# Reshaping a nanobody against a bacterial peroxiredoxin

The target is a bacterial protein annotated as a peroxiredoxin, possibly just one domain of it.

Target sequence: MRKKKIIDGNKVSLQGIIVPADWDHKGNVVAYTLSTFDEKEYRIDPESENPSVVKFIGEKVFINGILIKKEHKSYLFVDTIWSF

Starting nanobody: QVQLVESGGGSVQAGGSLRLSCAASGSTISSYPMGWFRQAPGKEREGVAALLPSGGITYYANSVKGRFTVSLDNAKNTVYLQMNSLKPEDTALYYCAAASARYGSFKNDDDWDYWGQGTQVTVSA

Predicted starting complex, target first:
């Protein structure tokens, strides 16, 4: 059973490009970032990556989501993603 | 489930303005991506402008950027397209559309689930 999203989070609407952020020792992508057009970066919450984020890599996107804290780090939980 | 009705089309001379309205019923439109499309005779239908859910983010085609503004009135469940500095090239049948999915592409007609019947805009030289 998946955990329900809990927590203090700020709703945000952002525009940018989804890019890979981290790789494992085998070269597999293990994290993604939204790089916004105003040059900010938001790490994507892994629990919100499926099904959509991977297929938008490299595309210009609009995202509605929630900024949440997990273990002293901030993540963007993607709710809605549309390419334009 | 959602019904969309466009209005506000008509004839205007180049340089003029029109405001199109899209009244929705059946569901609250602030939960859906909303967009305006247009199709001129003999041409493919093209996206013109769009809003994300909650109305925070907008998209405009390059051909209309700076001249057209999309907006949402939640109380009236209505989306508007304010069209300024109109050109003969803007002559087309204008459609309002809504999508139900949280993922998609504004450019892809297949990602839009609900469509109005269209309202004609004619711009004379």
């Amino acid at each position: 059973m998946r955990k329900k999203k809990i927590i203090d989070g700020n709703k945000v609407s952002l525009q940018g490009i989804i890019v890979p952020a981290d790789w494992d020792h085998k070269g597999n992508v293990v994290a993604y970032t939204l790089s916004t057009f105003d040059e900010k970066e938001y790490r994507i919450d892994p629990e919100s990556e499926n099904p959509s984020v991977v297929k938008f890599i490299g595309e210009k996107v609009f995202i509605n989501g929630i900024l949440i804290k997990k273990e002293h780090k901030s993540y963007l939980f993607v709710d809605t993603i549309w390419s334009f | 489930q959602v019904q969309l009705v466009e209005s506000g089309g008509g004839s205007v001379q180049a340089g003029g303005s029109l405001r199109l309205s899209c009244a929705a019923s059946g569901s609250t439109i602030s939960s859906y991506p909303m967009g305006w499309f247009r199709q001129a005779p003999g041409k493919e239908r093209e996206g013109v402008a769009a809003l994300l859910p909650s109305g925070g983010i907008t998209y405009y085609a390059n051909s209309v950027k700076g001249r057209f503004t999309v907006s949402l009135d939640n109380a009236k469940n209505t989306v508007y397209l304010q069209m300024n500095s109109l050109k003969p090239e803007d002559t087309a049948l204008y459609y309002c559309a809504a999508a139900s999915a949280r993922y998609g592409s504004f450019k892809n007609d297949d990602d839009w689930d609900y469509w109005g019947q269209g309202t004609q805009v004619t711009v004379s030289a």

The site on the target spans strand residues S13, Q15, F62, N64 and D79 through S83, along with loop residues N50, P51, S52, K55, F56 and F84. Numbering runs sequentially along each chain, without an antibody scheme.

The starting nanobody's CDR3 ran alongside the target's I81 and S83, joined to them by backbone hydrogen bonds. Each design below was built on the baseline, the best nanobody up to that point, and compared with it. All structures and outcomes here are computer predictions, untested in the lab.

## Design 1: R102Y

In CDR3, R102 formed a salt bridge with the target's D79 and a backbone hydrogen bond with I81. Tyrosine here was predicted to destabilize the complex. Y102 kept the I81 bond and added a backbone hydrogen bond to the target's W82, but a neutral ring cannot pair with an acid as arginine does. The lost salt bridge probably explains the cost.

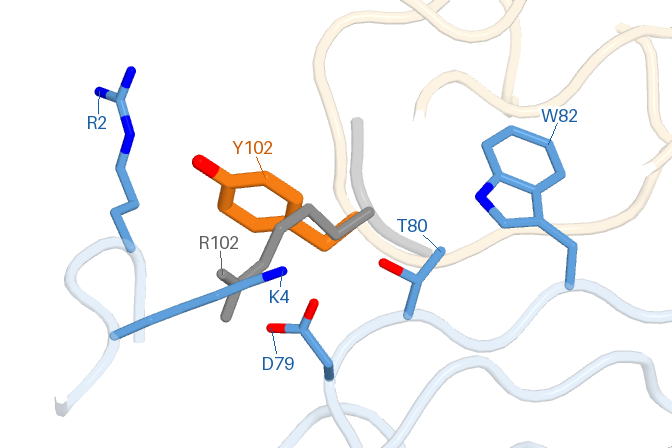
R102Y near the target's D79, T80 and W82, with the old side chain gray, the new one orange and target residues blue. Only one of the repeated predictions is pictured each time, with dashes for its possible hydrogen bonds; only those that persist from model to model count as bonds in the text.

## Design 2: L52R, I57V and D111V

In CDR2, L52 grazed the target's N64 and W82, and I57 rested on F62. In CDR3, D111 lay against the target's W82. Together, the changes were predicted to destabilize the complex severely. The binder had no reliable placement, so neither new contacts nor a single culprit could be identified.

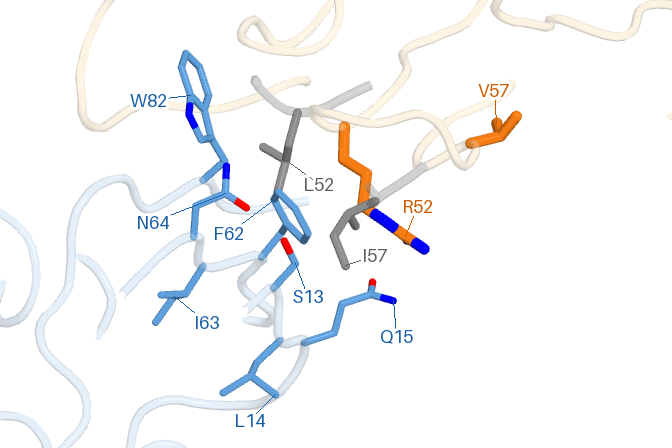
L52R and I57V with the target's S13, F62, N64 and W82.

## Design 3: Y103E

Y103 in CDR3 packed against the target's P51, S52 and I81. Glutamate was predicted to stabilize the complex, and this design became the baseline. E103 lay against the target's P51, K55 and F56 and formed a salt bridge with K55. Pairing with that lysine was apparently worth more than the ring's packing.

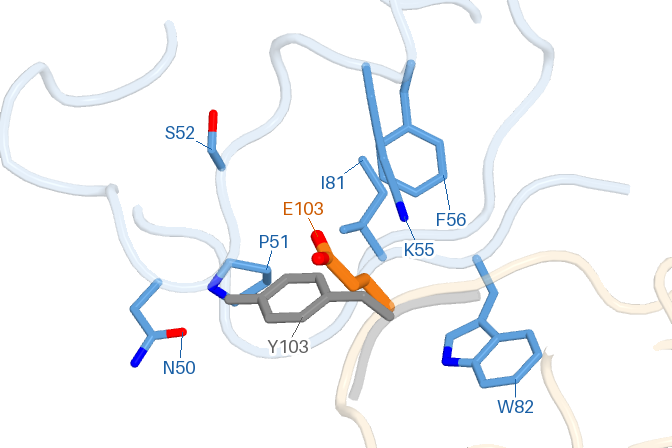
Y103E among the target's P51, S52, K55, F56 and I81.

## Design 4: F106L

F106 in CDR3 touched the target's F62, W82 and F84, with a backbone hydrogen bond to S83. Leucine left predicted stability about the same, and the baseline stood. L106 kept all but the contact with the target's F62, which the binder's L52 picked up. A smaller hydrophobic residue seemed sufficient here.

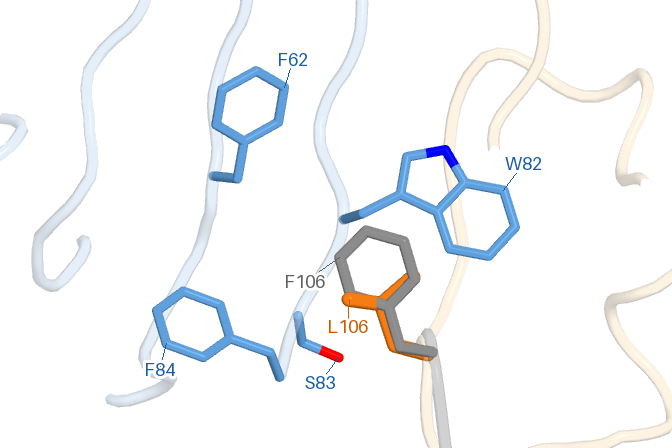
F106L beside the target's F62, W82, S83 and F84.

## Design 5: P53V, R102S and E103Y

P53 in CDR2 made a backbone hydrogen bond to the target's N64, while R102 and E103 paired with the target's D79 and K55. The combination was predicted to destabilize the complex. V53 made no lasting contact, S102 kept only its backbone bond to the target's I81, and Y103 packed against S52, F56 and I81. Losing the salt bridges is a likely cause, though P53V may have contributed.

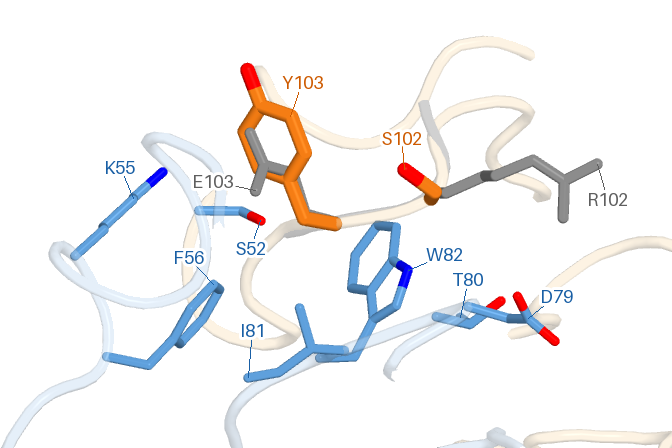
E103Y and R102S near the target's K55, F56, D79 and I81.

## Design 6: S54D and I57V

In CDR2, S54 had no consistent partner, and I57 touched the target's S13 and F62. Predicted stability hardly moved, so neither change was kept. D54 also found no partner, and V57 only brushed the target's Q15. The binder's L52 gained contact with the target's F62, perhaps compensating.

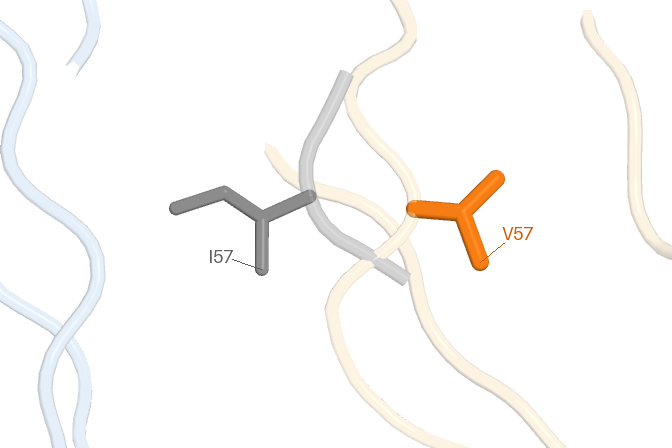
I57V, with the old binder laid onto the new pose and no target residue close enough to draw.

## Design 7: I57A

This change cut I57, still against the target's S13 and F62, down to a methyl group. The prediction was a more stable complex, and A57 joined the baseline. It kept touching the target's S13 and gained a backbone hydrogen bond to N64, while the binder's L52 reached F62. Less bulk may have let CDR2 settle closer.

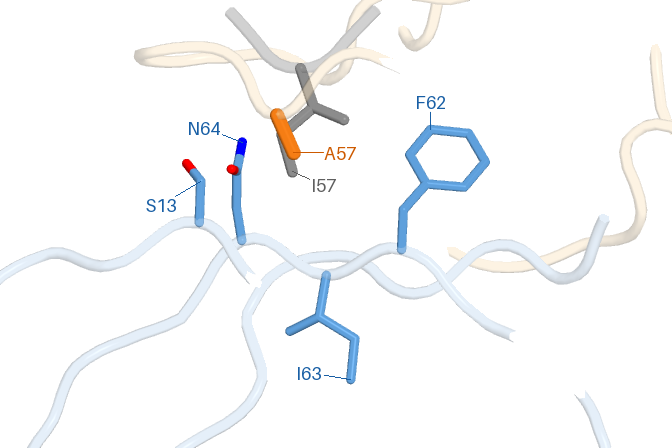
I57A with the target's S13, F62, I63 and N64.

## Design 8: E103D

E103 lay against the target's P51, K55 and F56, forming a salt bridge with K55. Shortening it to aspartate was predicted to be roughly neutral, and glutamate stayed. D103 preserved all these contacts, suggesting that charge mattered more than length.

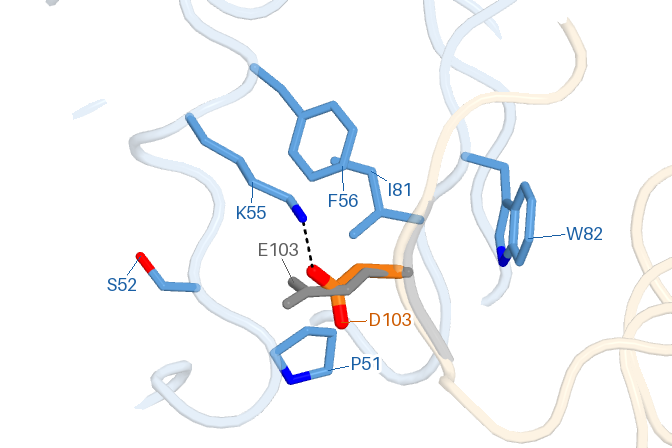
E103D near the target's P51, K55 and F56.

## Design 9: G55T

G55 in CDR2 made only glancing contact with the target's S13 and N64. Threonine was predicted to destabilize the complex. T55 packed against the target's S13 and hydrogen-bonded to it, but the binder's L52 lost the target's T80 and W82, and P53 lost its bond to N64. A branched side chain may have distorted a loop that needed glycine's flexibility.

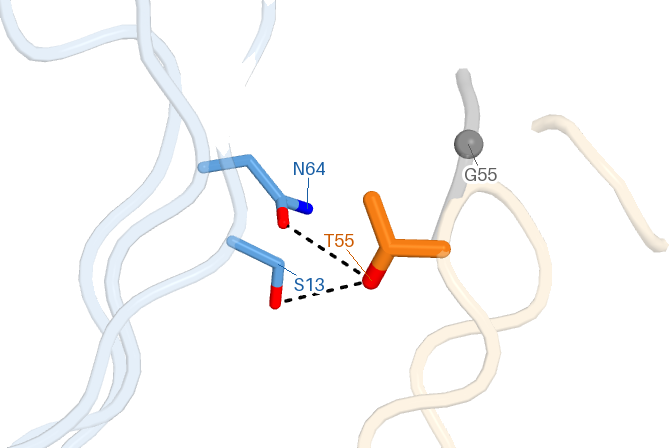
G55T beside the target's S13 and N64.

## Design 10: D111L

D111 sat against the target's W82. With leucine in its place, the complex was predicted to be far less stable. L111 made no sustained contact, and the binder's L52 and Y59 lost the target's T80 and F62, respectively. These losses hardly explain so large an effect. Aspartate may help shape CDR3, which would also fit design 2, where D111V was among the changes.

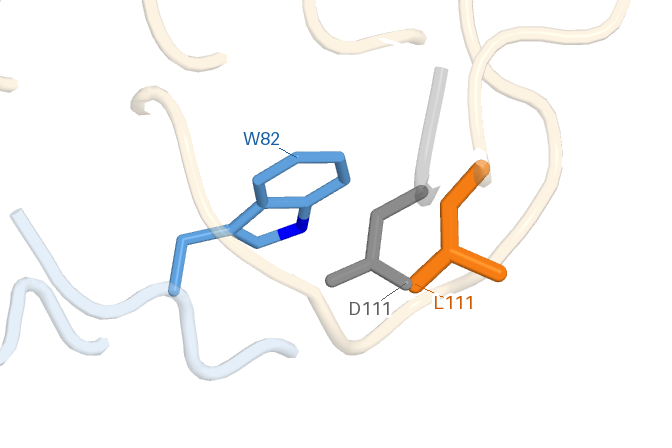
D111L with the target's W82.

## Design 11: A57Y and A101F

A57 touched the target's S13 and bonded to N64 through its backbone, while A101 in CDR3 skimmed W82. Aromatic rings at both positions were predicted to destabilize the complex greatly. Y57 packed against the target's F62 but gave up S13 and N64, and F101 still only skimmed W82. The binder's P53 also lost its bond to the target's N64. Crowding in CDR2 is plausible, but neither change was tested alone.

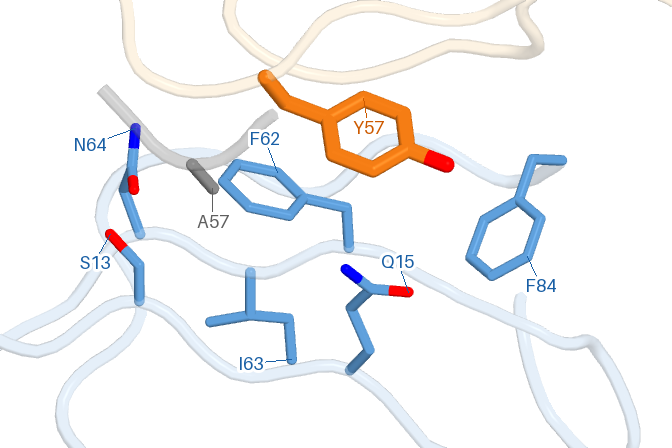
A57Y near the target's S13, F62, N64 and F84.

## Design 12: L52I and K107R

L52 touched the target's F62, I63, N64, T80 and W82, and K107 in CDR3 rested on F84. The pair was predicted to stabilize the complex, and both changes carried forward. I52 touched only the target's F62 and W82, while R107 kept its packing and added a hydrogen bond to the backbone of F84. The binder's S54 replaced P53 in hydrogen-bonding to the target's N64. The new bonds may explain the gain, though either change could be responsible.

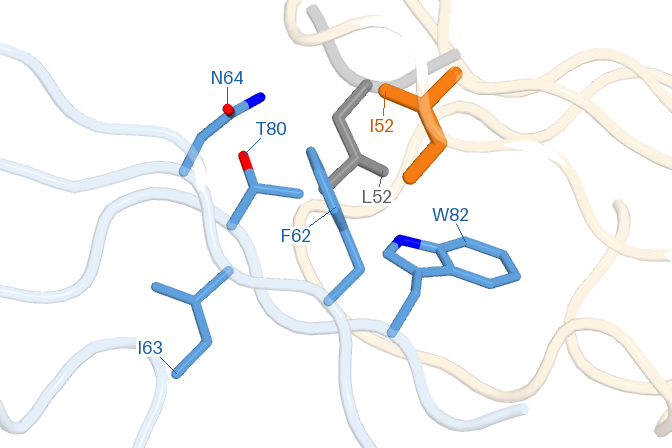
L52I among the target's F62, I63, N64, T80 and W82.

## Design 13: A101R

A101 was barely in contact with the target's W82. Arginine made little difference to predicted stability, so the baseline held. R101 packed against the target's W82 and made a backbone hydrogen bond to it, and the binder's R102 bonded to the backbone of the target's N50. Why these additions brought no gain is unclear.

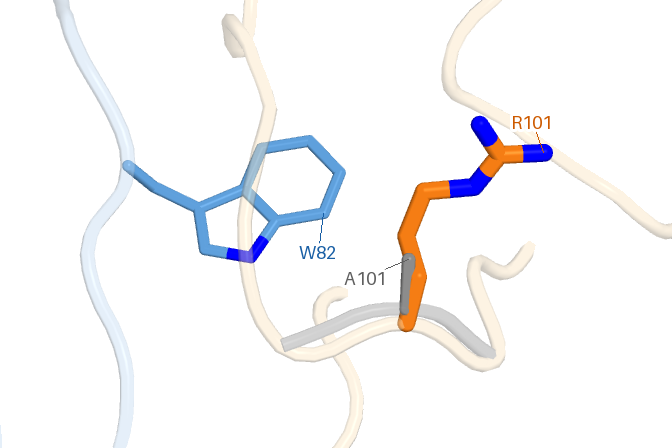
A101R beside the target's W82.

## Design 14: I52V, A101R and R102K

I52 touched the target's F62 and W82, and A101 grazed W82. R102 lay against the target's P51, paired with D79 and bonded to the backbone of I81. Jointly, the changes were predicted to stabilize the complex, giving a new baseline.

V52 kept only the target's F62, and R101 packed against W82. K102 retained arginine's contacts and added the target's T80, which the binder's Y32 also reached. Since A101R alone had been neutral, the gain probably involved V52, K102 or the combination.

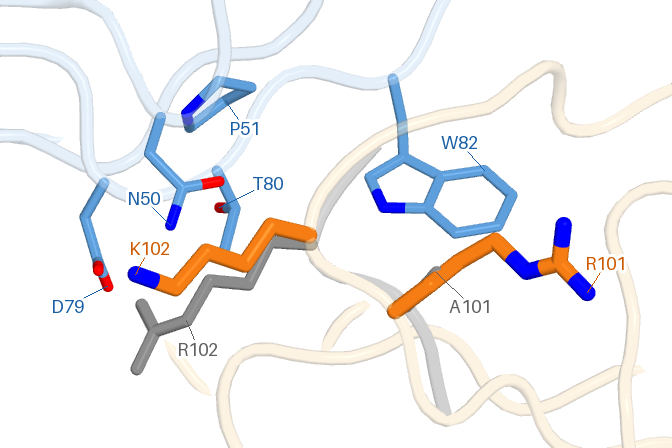
R102K and A101R near the target's P51, D79, T80 and W82.

## Design 15: G104W

G104 in CDR3 made backbone hydrogen bonds with the target's I81 and S83. A large destabilization of the complex was predicted for tryptophan. W104 kept those bonds and packed against the target's W82, but the whole binder shifted. Despite new contacts elsewhere, its Y32, P33 and V52 lost the target's T80, W82 and F62, respectively. The original pose probably had no room for the ring.

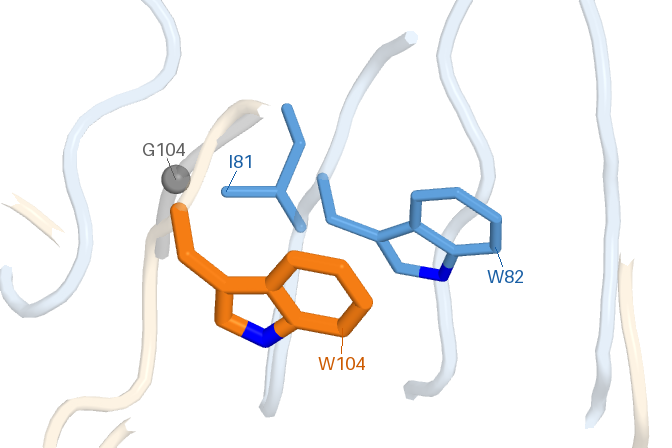
G104W with the target's I81 and W82.

## Design 16: S54D

By now, S54 made a backbone hydrogen bond to the target's N64. Aspartate left the predicted stability essentially unchanged, and serine stayed. D54 kept the bond, as one might expect for a contact made by the main chain.

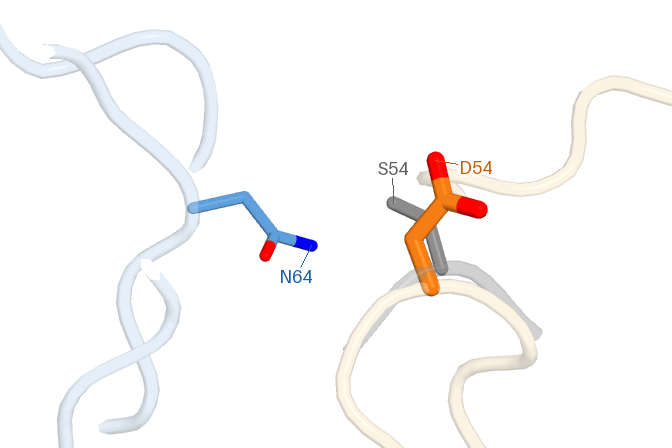
S54D beside the target's N64.

## Design 17: P33R

P33 in CDR1 rested against the target's W82. Arginine was predicted to destabilize the complex, so the change was dropped. R33 still touched the target's W82 and added a hydrogen bond to T80. However, the binder's Y32, S54 and R101 lost their respective holds on the target's T80, N64 and W82, the last trading packing for a backbone bond. The long side chain may have displaced its neighbors.

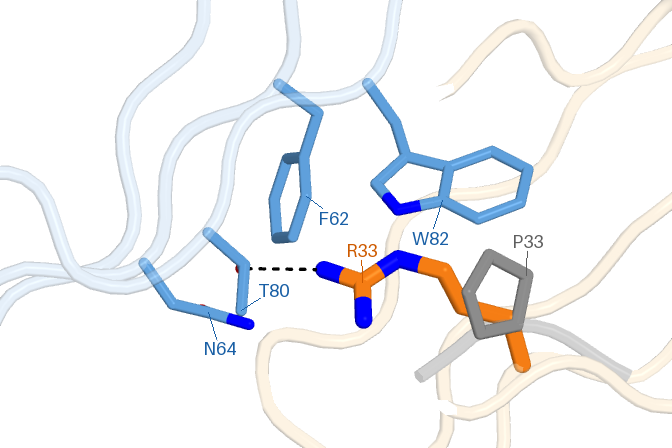
P33R near the target's F62, N64, T80 and W82.

## What this target wants from a binder

Design 14 was the best overall, carrying L52V, I57A, A101R, R102K, Y103E and K107R relative to the start. Its interface was modelled with confidence, and its complex was predicted to be far more stable than the original.

Final nanobody: QVQLVESGGGSVQAGGSLRLSCAASGSTISSYPMGWFRQAPGKEREGVAALVPSGGATYYANSVKGRFTVSLDNAKNTVYLQMNSLKPEDTALYYCAAASRKEGSFRNDDDWDYWGQGTQVTVSA

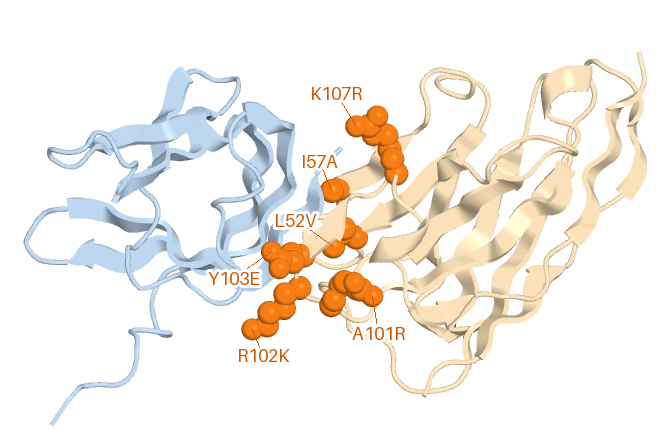
The final complex, with the target pale blue, the binder pale orange and side chains that differ from the start as orange spheres.

The predictions favor a CDR3 whose backbone pairs with the target's I81 and S83 through binder positions 102, 104 and 106. Position 102 prefers a positive side chain for the target's D79, and 103 an acid of either length for K55. Position 104 should stay glycine.

Around the target's F62, W82 and F84, the predictions favor a modest hydrophobic residue at binder position 52, alanine at 57, proline at 33 and phenylalanine or leucine at 106. The binder's Y32, Y59 and A99 also contribute packing. Arginines at 101 and 107 fit, though neither was shown to help alone.

The changes to avoid are removing the charges at 102 or 103, making D111 hydrophobic, and adding bulk at 33, 55, 104 or, less certainly, 57. A new contact at the changed residue was often outweighed in the predictions when its neighbors lost theirs.